# Swapping residues in a minibinder against YsnE

The target was the putative N-acetyltransferase YsnE from Roseobacteraceae.

Target sequence: MNHMPVGGQLVMAIEIRTESAIAPDSRNLIDASQAALLEAFPPDECFSFSAEELDTPNTQFLVARIDGRAMGCVALVDQIKYGEIKRLFVSPKARGIGVARALMIALESAAEDIGLTHLRLETGEQLAEAVSLYRSLGYTDRGAFGDYPDIASNLFMEKAVGIEVTIS

Starting minibinder: MKKDLRLLIEIDIYISKKDGGLYLRVNIIMTLKKGKKKPEKEVHYVMEIELDEDFDLSEDELFDIIDKYVDKALKKAAKKLKKLK

The two are predicted to dock like this:
């Protein structure tokens, strides 16, 4: 923390909204996300979507900005029977103030709004911080899905969303 | 139809003029719009918490407190938005 004001106040604003995946700030976040994956996995095991692959009608690319600066992202991909979460990334400069959690909550709200009932993700067991976040949000383990290989180091998770008993 | 979601989180830490206490205020605004003409739904949620006045809060402790209450406020705001369907 830079400074706690004496007799004043500290103001910080985090804004999350849909942005183009191919905009310059989005490309920078996607590149940073890819670089982080390559530190953890060999290049031939990093099959994450490019900015162009995320620039589709079935994808919502969410960007988190702190005081106007793009600091994190996540993509919701509508796979028809479920929503897939991809490219969750928060800049190290913005760690520890809830940006990743805010991105996930915004994504879940967007998923519910378009009528998705389940969200799924694939991650690596060694990405402990990400796994801890997903568990804290109510994601639970499941088997492989889609075209993902069922490799022991891969972790697949799922959460039911948008299902509740309502009064008409 | 795809809706445009916007989430704003404002965090304010201040010393109250009324009682001299140190407070954390978290203001959440969640907006869902269809098109550009008007918002479809909008939720405002405000949480305000008096902080411990021991003066020895480290930077890490303050961030932990902020993270905790931002998480609580986000969950409440998301729940309110869901009920507006």
């Amino acid at each position: 923390m830079n400074h706690m004001p004496v007799g004043g106040q500290l103001v910080m604003a985090i804004e999350i909204r849909t942005e183009s995946a191919i905009a310059p700030d989005s490309r920078n976040l996607i590149d940073a996300s890819q670089a982080a994956l390559l530190e953890a996995f060999p290049p031939d095991e990093c099959f994450s979507f490019s900015a162009e692959e995320l620039d589709t009608p079935n994808t919502q690319f969410l960007v988190a900005r702190i005081d106007g600066r793009a600091m994190g992202c996540v993509a919701l991909v509508d796979q028809i029977k479920y929503g897939e979460i991809k490219r969750l990334f928060v800049s190290p400069k913005a760690r520890g103030i809830g940006v990743a959690r805010a991105l996930m909550i915004a994504l879940e709200s967007a998923a519910e709004d378009i009528g998705l009932t389940h969200l799924r993700l694939e991650t690596g067991e060694q990405l402990a911080e990400a796994v801890s976040l997903y568990r804290s949000l109510g994601y639970t383990d499941r088997g492989a899905f889609g075209d993902y290989p069922d490799i022991a180091s891969n972790l697949f998770m799922e959460k039911a969303v948008g299902i509740e008993v309502t009064i008409s | 139809m795809k809706k445009d979601l916007r989430l704003l989180i404002e965090i304010d830490i201040y010393i109250s003029k009324k009682d001299g206490g140190l407070y954390l205020r978290v203001n959440i605004i969640m907006t869902l719009k269809k098109g550009k003409k008007k918002p479809e739904k909008e939720v405002h949620y405000v949480m305000e918490i008096e902080l411990d006045e021991d003066f020895d809060l480290s930077e890490d402790e303050l961030f932990d407190i902020i993270d905790k209450y931002v998480d609580k406020a986000l969950k409440k705001a998301a729940k309110k938005l869901k009920k507006l369907k």

All structures and binding outcomes here were predicted by computer, not measured.

## Trial 1: Ile15Leu/Leu62Phe

We began with a pair of swaps. Ile15, on the binder's first strand, rested against the target's Gly7, and Leu62, on the binder's helix, against the target's Met1. The variant came out about level in the prediction, leaving the starting design as the current lead.

Leu15 only grazed the target's Val6, Gly7 and Gly8, and Phe62 found no lasting partner. The original packing probably contributed little.

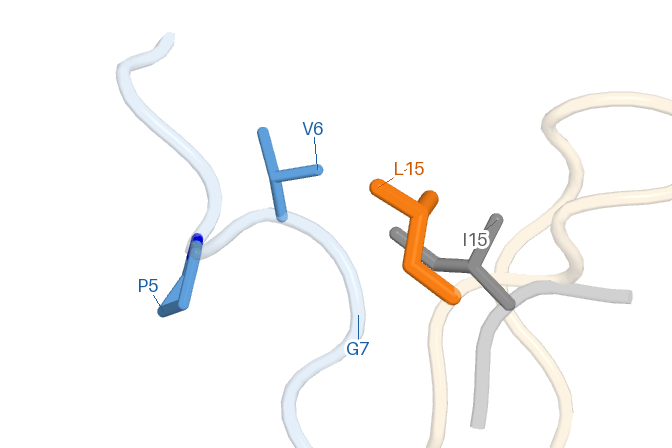
Ile15Leu, with the old side chain gray, the new one orange, and target residues Pro5, Val6 and Gly7 blue. In every panel, a dashed line is a polar contact in that particular model; the text goes by what most predictions agree on, which may be fewer bonds.

## Trial 2: Glu10Tyr/Leu74Gln

On the binder's first strand, Glu10 brushed the target's Met12 and Ala13, while on its helix, Leu74 lay against the target's Ala102 and Ile105. This pair came out behind in the prediction and was dropped.

Gln74 kept only the Ile105 contact. The binder's Leu7 and Ile9 lost packing too, and its Ile13 lost a backbone hydrogen bond to the target's Leu10. A polar amide may have suited that greasy patch poorly, although Tyr10 could have shared the blame.

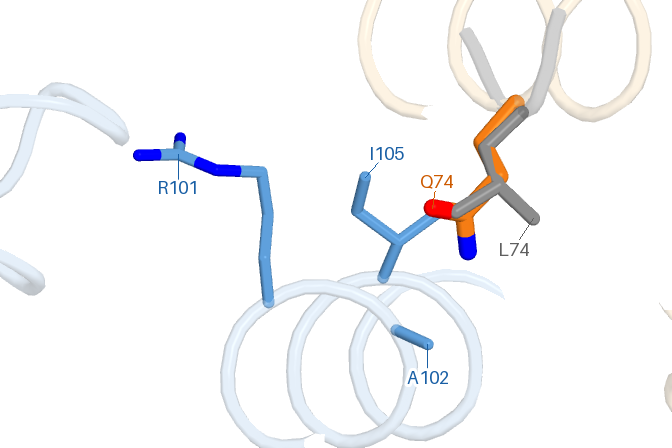
Leu74Gln beside the target's Arg101, Ala102 and Ile105.

## Trial 3: Leu8Gly/Leu32Gln

Leu8, on the binder's first strand, touched the target's Glu15, and Leu32, on the second, touched the target's Asp113. The prediction put the variant far behind the current lead.

The binder could no longer be placed reliably, so there were no new contacts to read. Glycine's flexibility may have loosened the strand that paired with the target, or glutamine may have disturbed the binder's fold.

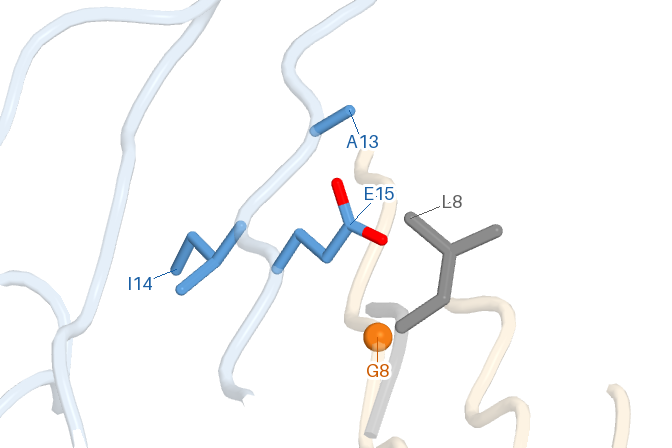
Leu8Gly laid onto the earlier design's pose, with the target's Ala13, Ile14 and Glu15.

## Trial 4: Ile9Lys

The binder's Ile9 met the target's Ile14 through both backbone hydrogen bonding and packing. With lysine there, the design came out far behind in the prediction and was discarded.

No trustworthy arrangement of the complex emerged. Lysine could in principle have made the same backbone bonds, so the likely trouble was its side chain, which brought a charge into a hydrophobic seam.

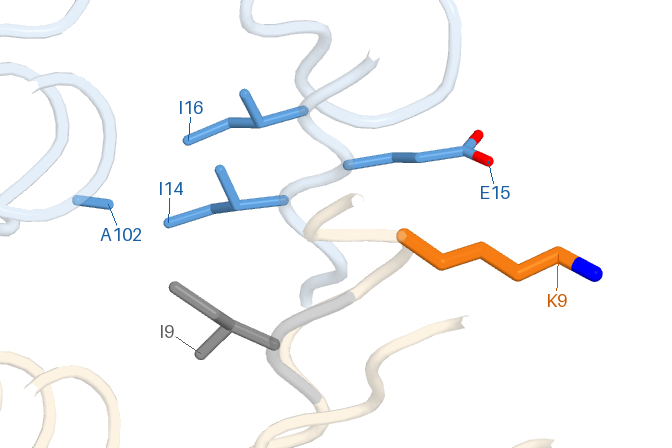
Ile9Lys laid onto the earlier design's pose, with the target's Ile14, Glu15, Ile16 and Ala102.

## Trial 5: Lys82Ile

Near the end of the binder's helix, Lys82 leaned on the target's Glu112. Isoleucine fell behind in the prediction, and the current lead stood.

Ile82 made no consistent contact, and the binder shifted. Its Asp4 gained a salt bridge to the target's Arg17, but its Leu7 lost both backbone bonding and packing with the target's Ile16. A positive side chain near Glu112 may have helped hold this end in position.

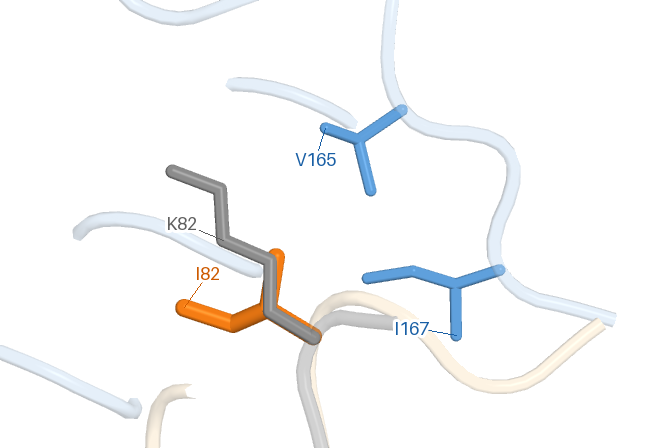
Lys82Ile, with the old binder laid onto the new pose, near the target's Val165 and Ile167.

## Trial 6: Arg6Tyr

On the binder's first strand, Arg6 lay against the target's Glu15 and Arg17, forming a salt bridge with one and sharing the other's positive charge. The swap came out ahead in the prediction and became the current lead.

Tyr6 packed against both residues and hydrogen-bonded to Glu15. The likely benefit was that a neutral ring covered the same surface without repelling Arg17, which apparently outweighed losing the salt bridge.

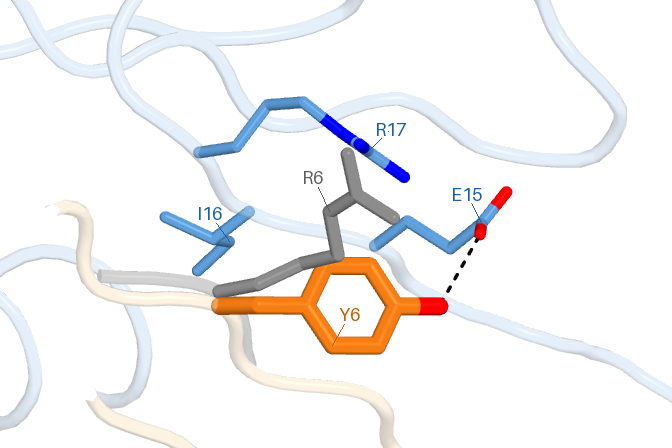
Arg6Tyr with the target's Glu15, Ile16 and Arg17.

## Trial 7: Leu5Arg

Next door, in a binder loop, Leu5 touched Ala106 on a target helix. Arginine moved the design ahead in the prediction and joined Tyr6 in the current lead.

Arg5 reached further along that helix, hydrogen-bonding to the backbone and side chain of Ser109, lying against Ala110 and forming a salt bridge with Asp113. The binder's Lys3 gave up its own bridge to Asp113, while its Leu7 and Ile9 gained packing on the same helix. Arginine's reach and charge probably suited this polar stretch. The binder's Tyr6 also lost its hydrogen bond, suggesting that bond had been dispensable.

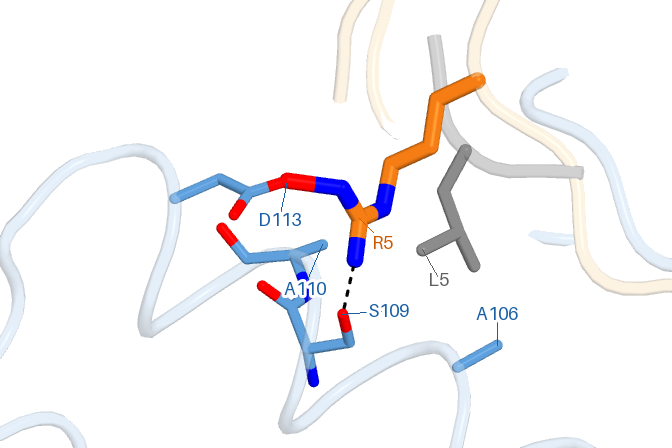
Leu5Arg with the target's Ala106, Ser109, Ala110 and Asp113.

## Trial 8: Phe63Tyr

Phe63, on the binder's helix, contacted the target's Met1. Adding a hydroxyl left the prediction about level, and the swap was not kept.

Tyr63 merely skimmed the target's Gly96. Chain ends are often mobile, so the Met1 contact may have been worth little.

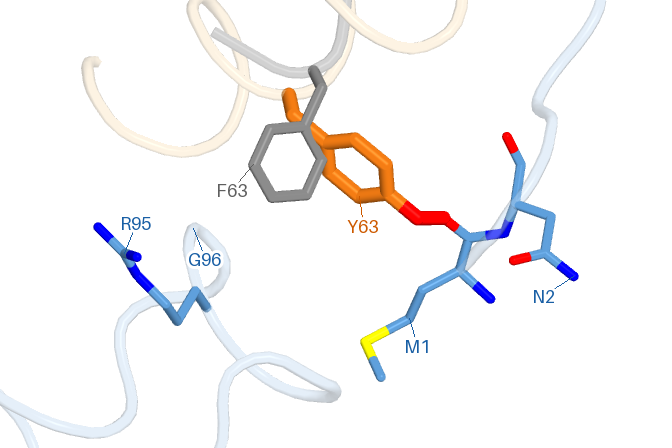
Phe63Tyr with the target's Met1, Asn2, Arg95 and Gly96.

## Trial 9: Tyr14Gln/Lys75Glu

Tyr14, on the binder's first strand, rested on the target's Gln9. Lys75, on the binder's helix, touched the target's Arg101 and hydrogen-bonded to the backbone of its Ser136. Together the swaps came out ahead in the prediction, and both entered the current lead.

Gln14 still met Gln9, Glu75 hardly reached Arg101, and the binder's Asp12 moved its packing from the target's Gln9 to Val11. Removing a positive charge beside Arg101 might have helped, but neither swap was tried alone, and the contacts gave no clear explanation.

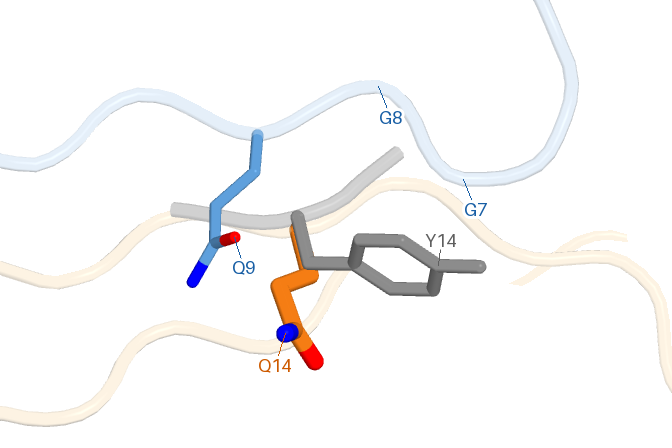
Tyr14Gln with the target's Gly7, Gly8 and Gln9.

## Trial 10: Lys85Asn

The binder's last residue, Lys85, had no persistent target contact in the current lead. Asparagine finished roughly even in the prediction and was not adopted.

Asn85 found no partner either, so this position seemed to matter little.

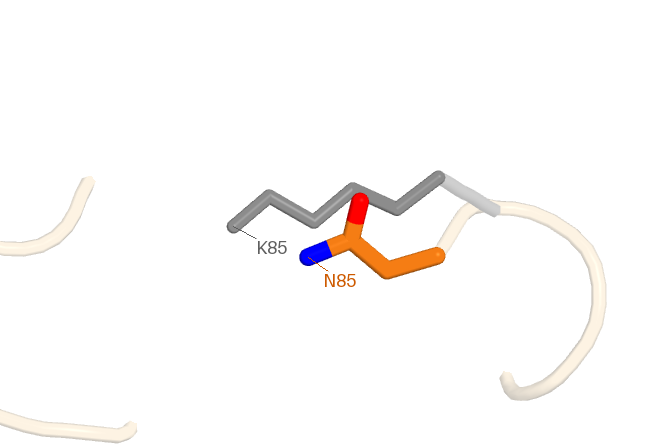
Lys85Asn, with no target residue near enough to draw.

## Trial 11: Ile15Glu

By now the binder's Ile15 packed against the target's Met4 and made backbone hydrogen bonds with its Gly7 and Gly8. Glutamate came out behind in the prediction, so isoleucine stayed.

Glu15 only grazed Gly8, and the binder moved. At the strand's other end, its Arg5 traded the salt bridge with the target's Asp113 for one with the target's Glu15, and its Tyr6 and Leu7 lost packing. A charge seemed a poor fit beside Met4, where an uncharged leucine had earlier been tolerated at this position.

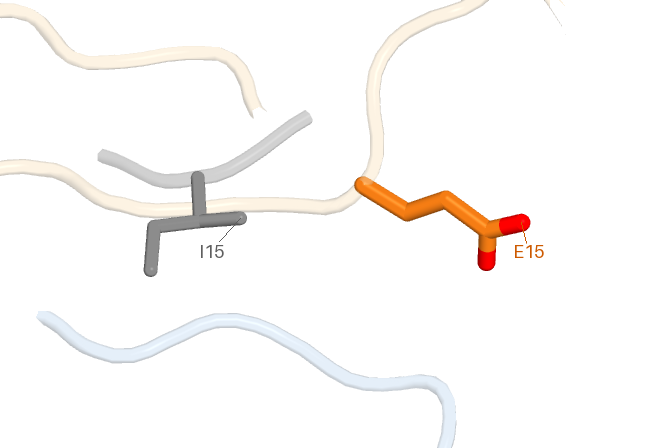
Ile15Glu, with the old binder laid onto the new pose and no target residue near enough to draw.

## Trial 12: Ile13Val

The binder's Ile13 paired its backbone with the target's Leu10 and also packed against it. The prediction came out about level, and the current lead was unchanged.

The shorter valine lost the packing but kept the backbone bond. Both residues favor strands, and the pairing probably mattered more than the extra carbon.

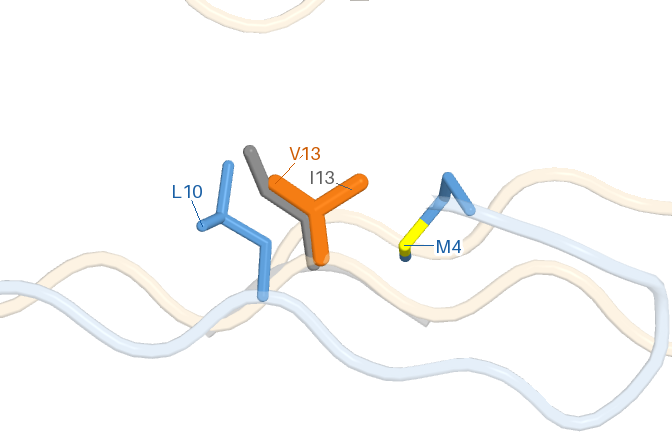
Ile13Val with the target's Met4 and Leu10.

## Trial 13: Ile15Glu/Lys85Asn

Here two familiar swaps came together. The binder's Ile15 engaged the target's Met4, Gly7 and Gly8, while Lys85 had no regular partner. The combination landed behind the current lead in the prediction.

The new glutamate kept a backbone bond to Gly8, and Asn85 hydrogen-bonded to the target's Glu112, yet the binder shifted and its Arg5 again left the target's Asp113. Given how each swap had fared alone, Ile15Glu was the likely cause.

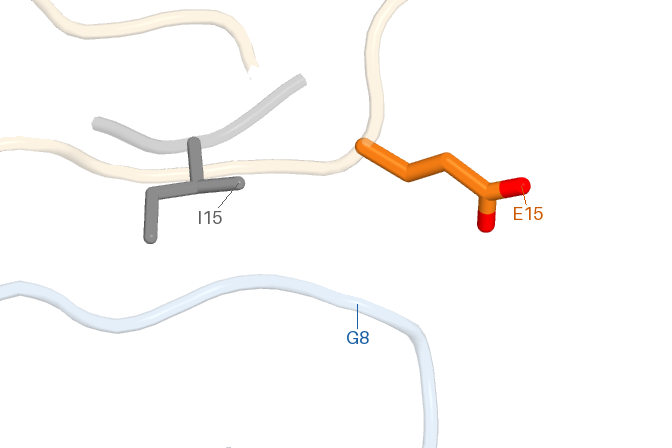
Ile15Glu, with the old binder laid onto the new pose, beside the target's Gly8.

## Trial 14: Asp19Asn

Asp19 sat in a binder loop without any lasting target contact. Neutralizing it left the design about even in the prediction, and the current lead remained.

Asn19 was just as unengaged, suggesting that this charge played little part at the interface.

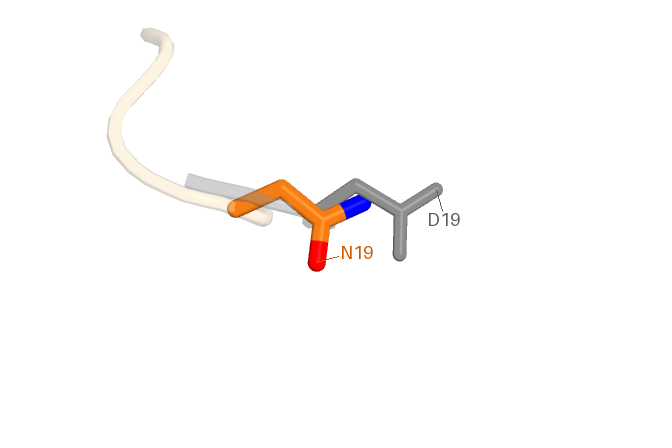
Asp19Asn, with no target residue within drawing range.

## Trial 15: Leu7Ile/Ile15Glu

The binder's Leu7 paired its backbone with the target's Ile16 and nestled among Ile16, Ile105 and Ala106. Further along the strand, Ile15 held the target's Met4, Gly7 and Gly8. In the prediction, the variant came out behind and was set aside.

Ile7 kept leucine's contacts and added the target's Ala102, whereas the glutamate kept only backbone bonding to Gly8. The binder shifted, with Arg5 switching partners as in every Ile15Glu variant. That pointed to the glutamate, leaving the effect of Leu7Ile unresolved.

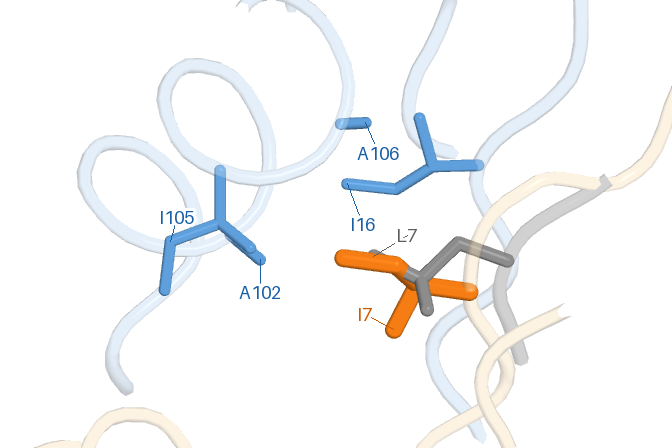
Leu7Ile among the target's Ile16, Ala102, Ile105 and Ala106.

## Trial 16: Leu74Met

In the current lead, the binder's Leu74 lay against the target's Gly98 and Arg101. Methionine came out roughly level in the prediction and was not carried forward.

Met74 kept those contacts and also reached the target's Ala102 and Ile105, without evident benefit. Taken with the earlier glutamine variant, this tentatively suggested that hydrophobic character mattered more here than exact shape.

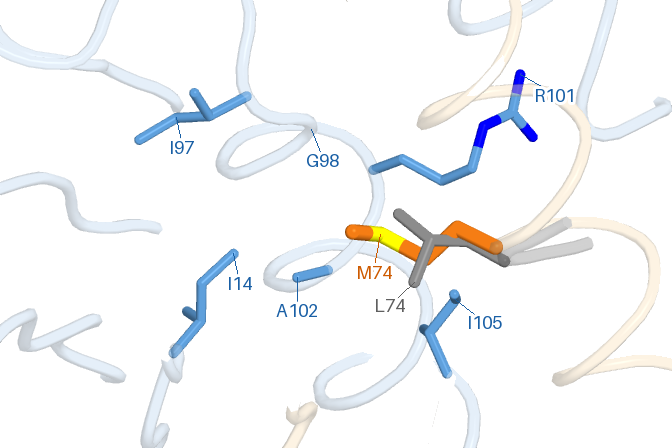
Leu74Met with the target's Ile14, Ile97, Gly98, Arg101, Ala102 and Ile105.

## Trial 17: Leu57Tyr

Leu57, in a binder loop, made glancing contact with the target's Met1. The prediction placed tyrosine about level, and the current lead held.

Tyr57 had no stable contact with the target, probably lying too far out to matter.

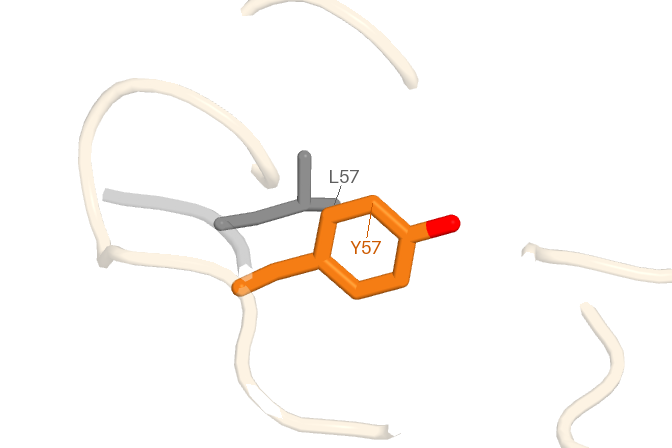
Leu57Tyr, with no target residue close enough to show.

## The design with Leu5Arg/Arg6Tyr/Tyr14Gln/Lys75Glu

The best design overall was the one from trial 9, which came out far ahead of the start in the prediction, with a confidently modelled interface.

Final sequence: MKKDRYLLIEIDIQISKKDGGLYLRVNIIMTLKKGKKKPEKEVHYVMEIELDEDFDLSEDELFDIIDKYVDKALEKAAKKLKKLK

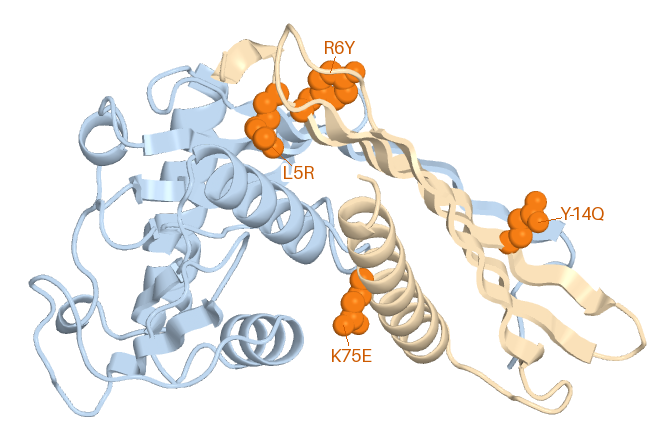
The whole final complex, with the target pale blue, the binder pale orange, and side chains that differ from the start as orange spheres.

So what did this target want? The predictions favored a binder strand running antiparallel to the target's Gly7 to Ile16, held by backbone bonds from binder positions 7, 9, 11, 13 and 15. Hydrophobic side chains suited those positions, with Leu7 and Ile9 also reaching the target's helix and valine tolerated at 13.

Around that strand, the predictions favored attention to charge: arginine at binder position 5 for the target's Ser109 and Asp113, and neutral tyrosine at 6 beside the target's Arg17. The binder's Gln14 and Glu75 were favored as a pair. Its helix offered Asp71 to the target's Arg101, Lys82 to the target's Glu112, and leucine or methionine at 74 for packing.

The predictions argued against lysine at binder position 9, glutamate at 15 and isoleucine at 82. Less certainly, because each came with another swap, they also argued against glycine at 8, tyrosine at 10, and glutamine at 32 or 74.